The target is a polyketide cyclase from Ectothiorhodospiraceae.

Target sequence: MVKTSATAMIRRPTPVVFSFVVDDFVHNYPRWSPEVKSLKPLSEGPLVKGWRGRQMRVDQGRRTTTDFEVVALEPHEHIGFQGVKDPYYIDFWFTAEGDGITRLTFRFELGQLGLAFRPFEKLITHAVQTGVDRVARNLKQLVESETPDPARAPSGEQ

Starting antibody Fv: VH: EVQLVESGAEVKKPGSSVKVSCKASGGTFKFFAISWVRQAPGQGLEWMGRIIPIIGTARYAQKFQGRVTITADESTSTAYMELSSLRSEDTAVYYCARVDLTEPDPALQYWGQGTTVTVSS VL: QSALTQPASVSGSLGQSVTISCTGTSSDVGGEYGVSWYQQHPGKAPNLMIYDTDPLSGVSNRFSGSKSGNTASLTISGLQAEDEADYYCSSIDSNGDWVFGGGTKLTVL

Predicted starting complex, target first:
């Protein structure tokens, strides 16, 4: 089992961060994860439990196409994805820290690995963790640069 | 059915390069660890390097560092090994072999049929 | 890089048993993972026979493996003519790299 996570402190309220990740998912996912080269909804409408998407990724020259499904959705708190045919799980948790700050936790898990994985576990986990860290950093940068900051009222145009 | 099918035999001149392909079927390619192993005439097996497609990076035996490049293309489930600056001592059969990281045993269970590379002037 | 030591040849008569040794270091044979054994007939790719102690599915129970310290052994009981082949041991070292033995030619008399 590969278990990786990263946390980002985003200077925006939880509903804003959640909307960026979940409500605008199809537009924004390739932006926080540039390895996603194609993203196609397989379900109509907004993300809900059971919604499916198809992504094509290029990771260090490696190209894959996978389907994934929303398996958990708690408004402003959590969204979880699972690979349809692949044994991976993705979770975003959104925790209010006060003062208009959200603690975003991004988790990636890769399951169904056999004992043959053990000689390579540290190597693979490190590579995956590096990517997970980059997602957290990209999300912080994108949300903070592209959404209004309630602590800095826009009516004070300077 | 699991198979590894390698590209055909090659005859090369010293100083040139060769690129051998290894197409995998069965299993999930990104969860393989794929090794390249060569065998010179009358000699034993010699590990050259490996790639783990899920992370996209390769590792090489010290003897081949700087001359070998191992890559993978998941869209075609194909691994490649390129050996440059060929010498007569590189005349050998080149095998690809793999372990499936979802299985219990870290052993090279499946092997390609081998690719004969002959380096002669 | 060669790291595992095997005898160059062994021989045995039909119906007898033979043992092939494979000696490495604490970072490979003596490490956490089992030793693999491969059989190779002339002109063919190597064939995985054993991981650690037991033959793989479809491989005769006449083949077995063992390990003590930094030395692994392949035992073939009830020798048959088709057992005449080259045998290689292999281990994964502490860097996740495969290490092979030099090979042992088995002759069935």
């Amino acid at each position: 089992m590969v278990k990786t996570s990263a946390t980002a402190m985003i200077r925006r309220p939880t509903p804003v961060v959640f909307s960026f990740v979940v409500d605008d998912f199809v537009h924004n996912y390739p932006r926080w994860s540039p390895e996603v080269k194609s993203l196609k909804p397989l379900s109509e409408g907004p993300l809900v439990k059971g919604w499916r998407g198809r992504q094509m990724r290029v990771d260090q020259g490696r190209r894959t196409t996978t389907d994934f499904e929303v398996v958990a959705l708690e408004p402003h708190e959590h969204i979880g994805f699972q690979g349809v045919k692949d044994p991976y799980y993705i979770d975003f948790w959104f925790t209010a820290e006060g003062d208009g700050i959200t603690r975003l936790t991004f988790r990636f898990e890769l399951g169904q690995l056999g004992l043959a994985f053990r000689p390579f576990e540290k190597l693979i986990t490190h590579a995956v963790q590096t990517g997970v860290d980059r997602v957290a950093r990209n999300l912080k940068q994108l949300v903070e640069s592209e959404t209004p900051d309630p602590a800095r009222a826009p009516s004070g145009e300077q | 059915e699991v198979q590894l099918v390698e590209s055909g035999a090659e005859v090369k001149k010293p100083g040139s390069s060769v690129k051998v392909s290894c197409k995998a079927s069965g299993g999930t390619f990104k969860f393989f660890a794929i090794s390249w192993v060569r065998q010179a005439p009358g000699q034993g097996l010699e590990w050259m390097g490996r790639i783990i497609p899920i992370i996209g990076t390769a590792r090489y035996a010290q003897k081949f560092q700087g001359r070998v490049t191992i890559t993978a293309d998941e869209s075609t489930s194909t691994a490649y090994m390129e050996l440059s600056s060929l010498r007569s001592e590189d005349t050998a059969v080149y095998y690809c072999a793999r372990v499936d990281l979802t299985e219990p045993d870290p052993a090279l269970q499946y092997w390609g049929q081998g690719t004969t590379v002959t380096v002669s002037s | 890089q060669s790291a595992l030591t095997q005898p160059a040849s062994v021989s045995g008569s039909l119906g007898q048993s033979v043992t092939i040794s494979c000696t490495g270091t604490s970072s490979d044979v003596g490490g956490e993972y089992g030793v693999s054994w491969y059989q190779q007939h002339p002109g063919k790719a190597p064939n995985l026979m054993i991981y650690d102690t037991d033959p793989l599915s479809g491989v005769s129970n006449r083949f077995s493996g063992s390990k003590s310290g930094n030395t692994a052994s392949l035992t073939i009981s009830g020798l048959q003519a088709e057992d005449e082949a080259d045998y290689y041991c292999s281990s994964i070292d502490s860097n996740g790299d495969w290490v092979f033995g030099g090979g042992t030619k088995l002759t069935v008399l």

Every structure and binding effect described here is computed by a structure prediction model, and none is measured.

The first design combines H:I54S, H:P106V and L:W98I, and is predicted to weaken binding. (H: and L: mark the heavy and light chains, target residues have no prefix, and each chain is numbered sequentially.) In the starting antibody, H:I54 rests against L110, H:P106 against A116 and P119, and L:W98 against F120. Serine and isoleucine offer less nonpolar surface than the residues they replace, and valine lacks proline's backbone restraint. Any of these could matter, but the variant cannot be placed reliably on the target. The starting antibody remains the current lead.

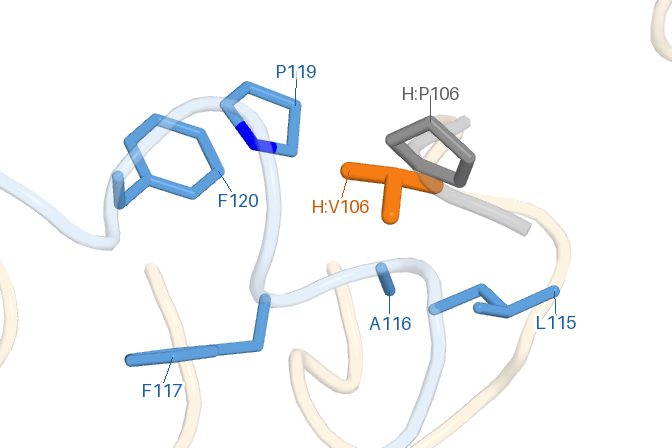
H:P106V near A116, P119 and F120, with the variant laid onto the earlier pose, the old side chain in gray, the new one in orange and target residues in blue. Each close-up shows one of several predicted models, with close polar atoms joined by dashes; the text counts only contacts that most of the models share.

H:G56Y, in CDR-H2, is predicted to strengthen binding. Glycine only grazes Q60, whereas tyrosine lies against R62, and elsewhere H:T102 comes into contact with Q112. An aromatic ring is a good partner for arginine's long side chain and flat charged end, so the gain plausibly comes from covering surface that glycine cannot reach. This design becomes the current lead.

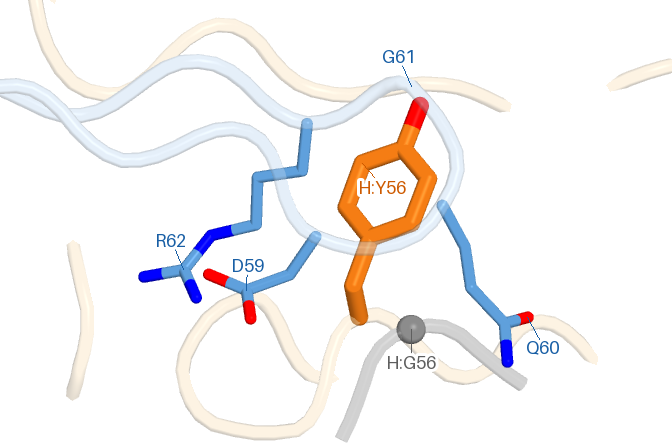
H:G56Y beside target residues D59, Q60, G61 and R62.

With H:P104K, in CDR-H3, predicted binding is essentially unchanged. Proline makes a main-chain hydrogen bond with A116, while lysine merely brushes L115 and A116. Further away, H:I51 gains a contact with R62. Either these changes offset one another or position 104 contributes little. The substitution is not kept in this round.

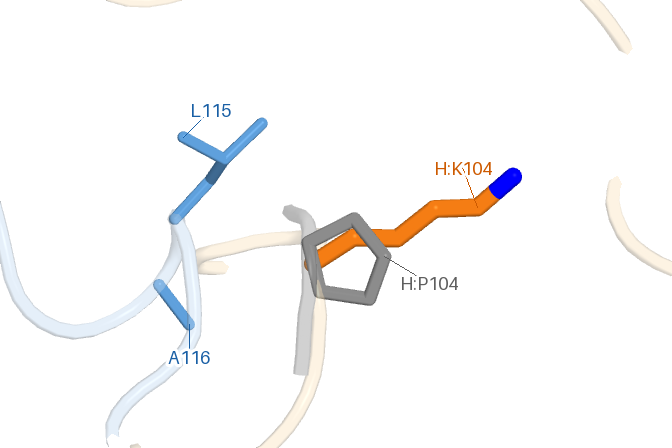
H:P104K next to L115 and A116 of the target.

Together, H:L101H, L:Y33L and L:G96Y are predicted to weaken binding sharply. In the current lead, H:L101 sits against F117 and F120 and shares a backbone hydrogen bond with G114. L:Y33 lies along R118 and P119 and hydrogen-bonds to the R118 backbone, while L:G96 is just within reach of P119 and F120. Histidine brings polarity to an aromatic patch, leucine has no hydroxyl, and tyrosine may be too large for the glycine's place. No dependable pose emerges to separate these possibilities, and all three are dropped.

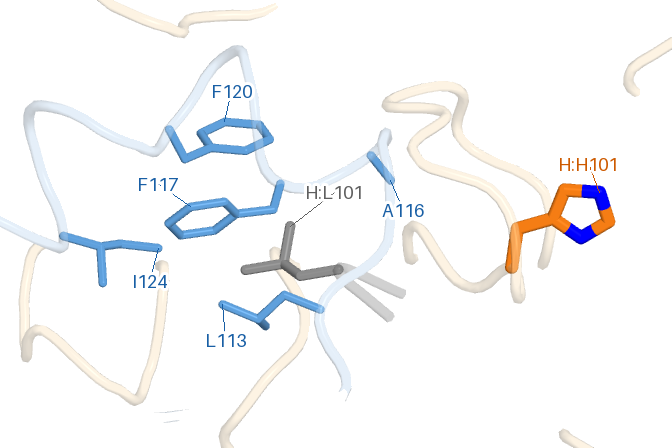
H:L101H among L113, F117, F120 and I124, with the variant superimposed on the earlier pose.

The next design makes the substitution H:Y56N, which is predicted to strengthen binding. Asparagine keeps the contact with R62 and adds a hydrogen bond to the backbone of Q60. An aromatic ring is evidently not required here. A compact amide seems to suit this polar stretch better because it can both touch the arginine and pair with the main chain. H:N56 replaces tyrosine in the current lead.

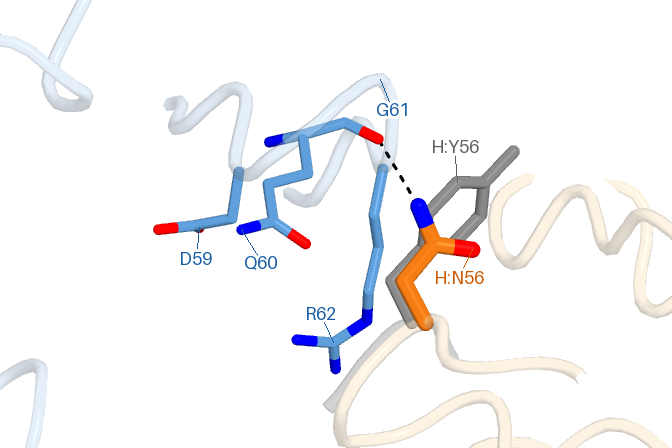
H:Y56N alongside the target segment from D59 to R62.

A large predicted loss of binding follows from pairing H:F31D with L:S94F. H:F31, in CDR-H1, nestles among P87, L110 and L113, whereas L:S94 has only a glancing contact with P119. Aspartate would put a negative charge into that nonpolar cluster, close to the target's D86. That is a reasonable suspect, but the variant's placement is uncertain and the added light-chain bulk may also contribute. Neither substitution is retained.

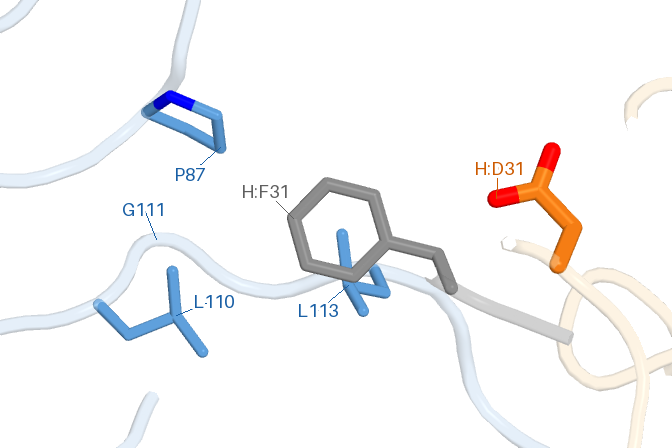
H:F31D with target residues P87, L110, G111 and L113.

H:I55L with H:L101D is also predicted to weaken binding greatly. H:I55 normally fits against L123, I124 and A127 on a target helix, and leucine keeps the hydrophobic character while changing the shape. The chemically harsher change is at H:L101, where a carboxylate would face F117 and F120 and lose its surrounding water with little in return. Without a trustworthy model of this complex, the loss cannot be assigned to either one. The current lead stands.

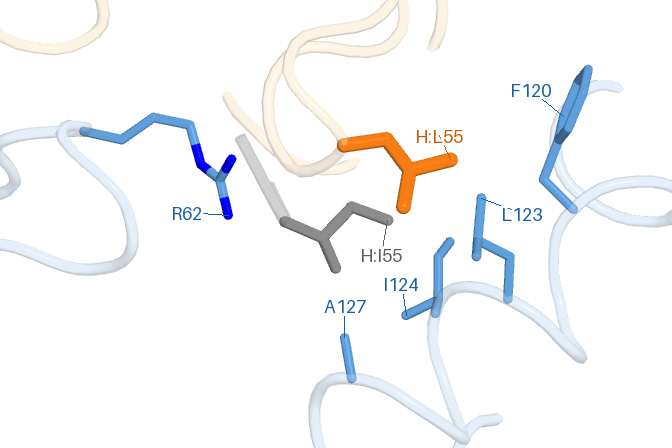
H:I55L near L123, I124 and A127, with R62 and F120 also drawn.

Combining H:N56W and L:Y33I is predicted to weaken binding. Tryptophan spreads over R57, D59 and R62 but gives up the hydrogen bond to Q60. Isoleucine keeps P119 but loses both the packing and the hydrogen bond that tyrosine makes with R118. Elsewhere, H:E74 gains a backbone bond with R63 and L:I92 reaches F120, while H:I54 loses its backbone bond to R62 and H:L101 leaves F117. The broader coverage apparently does not repay the specific interactions lost, and the design is set aside.

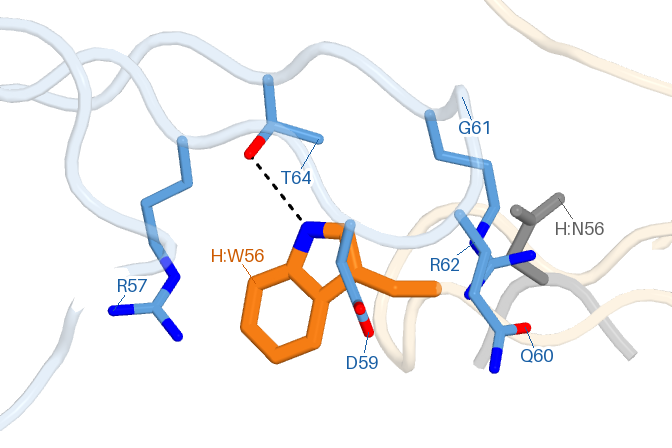
H:N56W with nearby target residues including R57, D59, Q60 and R62.

On its own, H:I55R is predicted to weaken binding severely. The isoleucine's partners, L123, I124 and A127, are all nonpolar, and their side chains offer nothing to balance arginine's charge. The variant finds no convincing pose, so a mismatch of charge and size is an inference. Still, a single substitution ties the loss to this position, and H:I55 stays.

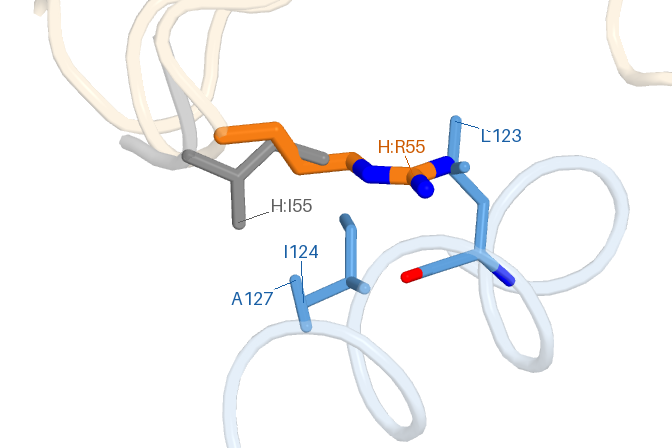
H:I55R facing L123, I124 and A127, with the variant overlaid on the earlier pose.

A design carrying H:F31K, H:I52L and H:P104R leaves predicted binding about where it is. H:K31 holds on to L113 but lets go of P87 and L110. H:L52 keeps F120 and I124 and adds L123, and neighbouring H:I54 also reaches I124. H:R104 preserves the backbone bond with A116 and leans on L115. Extra packing along the helices may compensate for the missing phenylalanine ring, although the individual effects are not resolved. The current lead is unchanged.

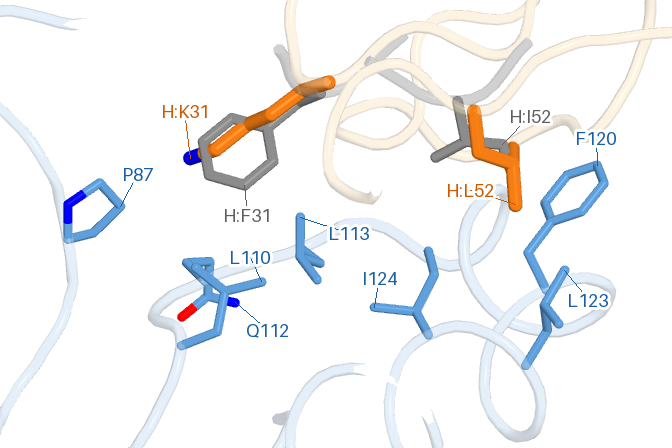
H:F31K and H:I52L amid P87, L110, L113, F120, L123 and I124.

H:F31L alone is predicted to weaken binding by a wide margin. Leucine touches L110 but loses P87 and L113. The antibody shifts on the target, and the backbones of H:P53 and H:I54 lose their hydrogen bonds to R62. Hydrophobicity alone is therefore not enough at this site. Reach toward L113 may matter, since both phenylalanine and lysine achieve it, but the lysine comes with other substitutions that could mask its cost. H:F31 is kept.

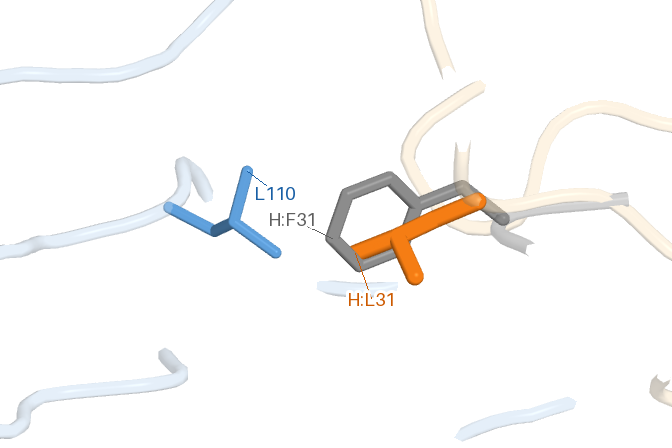
H:F31L beside L110, with the old binder laid onto the new pose.

Predicted binding falls steeply with H:T102Y and L:Y33Q. H:T102 sits against Q112 in a target loop, where a much larger tyrosine might not fit. Glutamine at L:33 can form hydrogen bonds but lacks the flat ring that covers R118 and P119. Both explanations are tentative, because the substitutions come together and the bound arrangement is poorly defined. Neither goes forward.

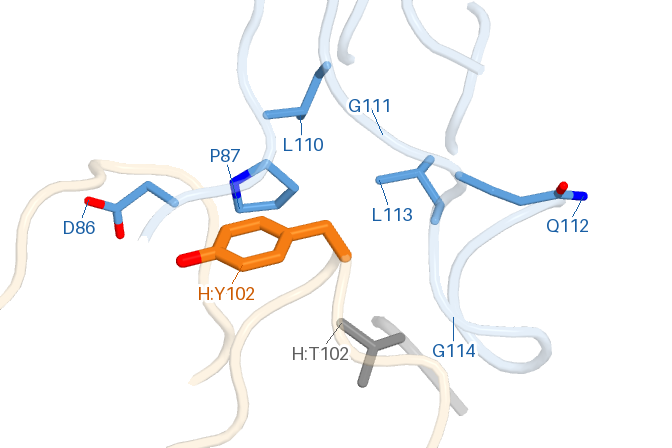
H:T102Y near the target segment from L110 to G114, along with D86 and P87.

The combination of H:P104K, H:D105I and L:G96A is predicted to strengthen binding greatly. Alanine's methyl group settles against F120, which glycine scarcely reaches, and L:I92 joins it there. H:K104 gives up the backbone bond with A116, and H:I105 only skims A116, as aspartate does. Meanwhile, H:I52 and L:W98 lose contact with F120, and H:I55 with L123. Because H:P104K alone is neutral in an earlier background, the other substitutions or their combination probably account for the gain, though the contacts do not explain its size. All three enter the current lead.

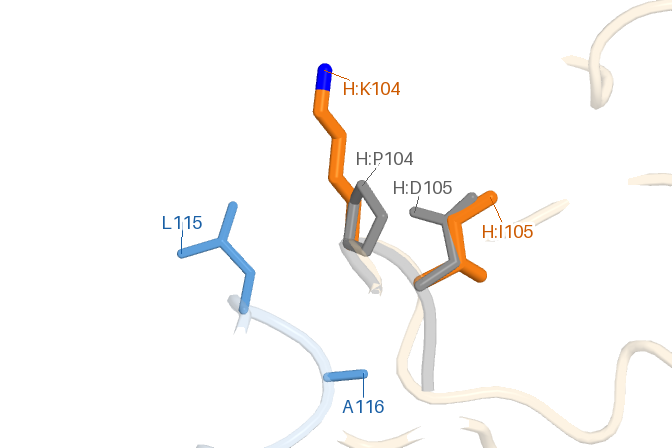
H:P104K and H:D105I beside target residues L115 and A116.

H:K30M together with H:P53I is predicted to strengthen binding further. H:K30 forms a salt bridge with D86 but also lies close to the positively charged R62. Methionine trades the bridge for an uncharged contact with D86 and removes that repulsion. H:I53 loses proline's backbone bond to R62 and makes only slight contact with it, yet H:I52 regains F120 and H:I54 gains I124. Relief of repulsion, better seating of CDR-H2 or both could be responsible. Both substitutions are carried forward.

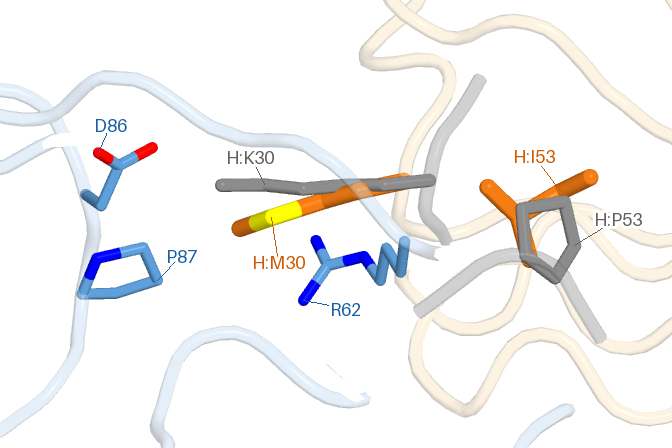
H:K30M and H:P53I with R62, D86 and P87 of the target.

H:A33Q makes no appreciable difference to predicted binding. Glutamine contacts F120 as alanine does, while H:V99 loses its own contact with that ring. The larger side chain seems to redistribute the packing around F120 without adding to it. The current lead keeps alanine.

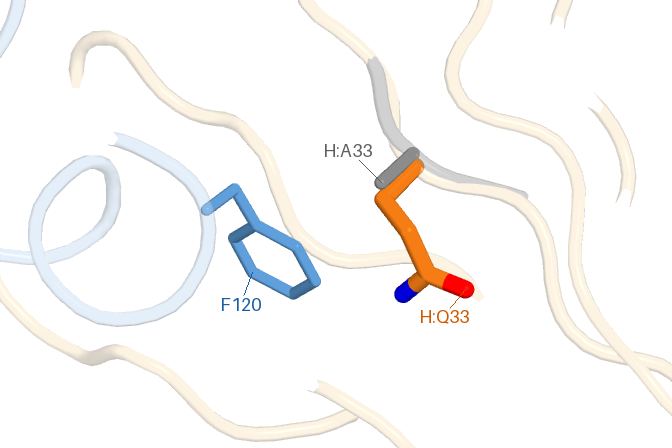
H:A33Q next to the target's F120.

Introducing H:M30W, H:I55K and H:E103Y is predicted to weaken binding drastically. Tryptophan contacts R62 in place of D86, and lysine touches L123 instead of I124 and A127. H:I54 also loses I124, and H:E74 no longer packs against R62. At H:103, the main-chain bonds with L115 and A116 survive the change of side chain. Given the result for H:I55R, a charge at position 55 is the likeliest cause, although this design does not isolate it. None of the three is adopted.

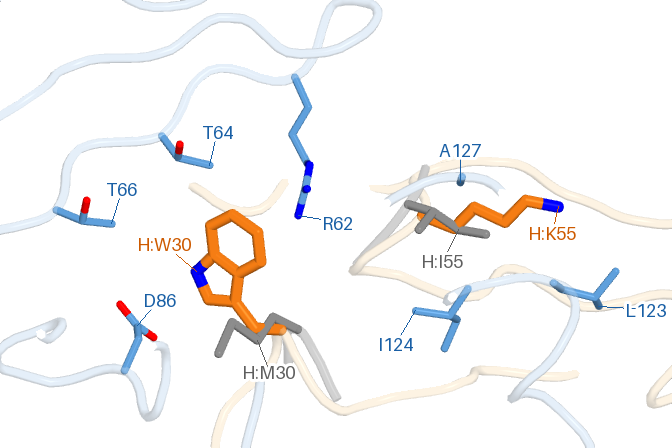
H:M30W and H:I55K with target residues including R62, D86, L123, I124 and A127.

With L:E32F, in CDR-L1, predicted binding stays much the same. The glutamate forms a salt bridge with R118 in the starting antibody, but it has no persistent target contact in the current lead, and phenylalanine makes none either. This probably explains why so large a chemical change matters so little. L:E32 is retained.

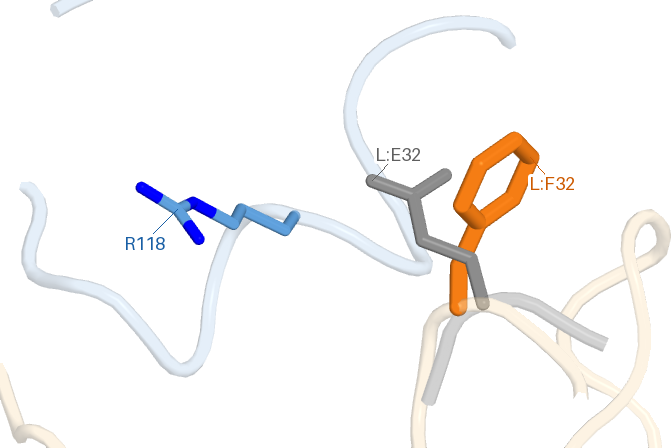
L:E32F shown with the target's R118.

The best design overall carries H:K30M, H:P53I, H:G56N, H:P104K, H:D105I and L:G96A. It is predicted to bind far more strongly than the starting antibody, and its interface is modelled with confidence.

Final antibody Fv: VH: EVQLVESGAEVKKPGSSVKVSCKASGGTFMFFAISWVRQAPGQGLEWMGRIIIIINTARYAQKFQGRVTITADESTSTAYMELSSLRSEDTAVYYCARVDLTEKIPALQYWGQGTTVTVSS VL: QSALTQPASVSGSLGQSVTISCTGTSSDVGGEYGVSWYQQHPGKAPNLMIYDTDPLSGVSNRFSGSKSGNTASLTISGLQAEDEADYYCSSIDSNADWVFGGGTKLTVL

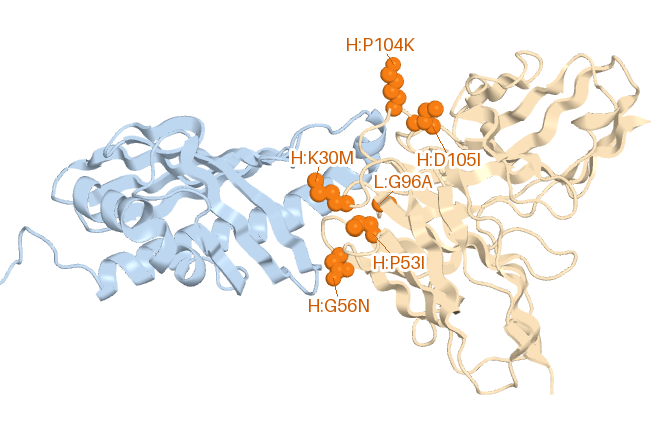
The whole final complex, with the target in pale blue, the binder in pale orange and side chains that differ from the start as orange spheres.

For this target, the predictions favor close nonpolar packing on the helical surface from F117 to A127. F120 is its centre, surrounded by the small or aliphatic side chains of H:A33, H:I52, H:V99, H:L101, L:I92 and L:A96. H:I54 and H:I55 extend that coverage over L110, I124 and A127, and phenylalanine at H:31 spans P87, L110 and L113. H:P106 and L:Y33 cover P119, and the tyrosine also bonds to the R118 backbone. It appears worth keeping, though it is only ever replaced alongside other substitutions.

Around this core, the predictions favor hydrogen bonds to the target's main chain, made by asparagine at H:56 to Q60 and by the backbones of H:L101 and H:E103 to G114, L115 and A116. Near R62, the favored design keeps the acidic H:E74 and has a neutral residue at H:30. There is room for variation at H:33, H:104 and L:32. The clearest things to avoid are a positive charge at H:55 and leucine at H:31. On the less direct evidence of combined substitutions, the predictions also disfavor aspartate at H:31 and polar or charged side chains at H:101.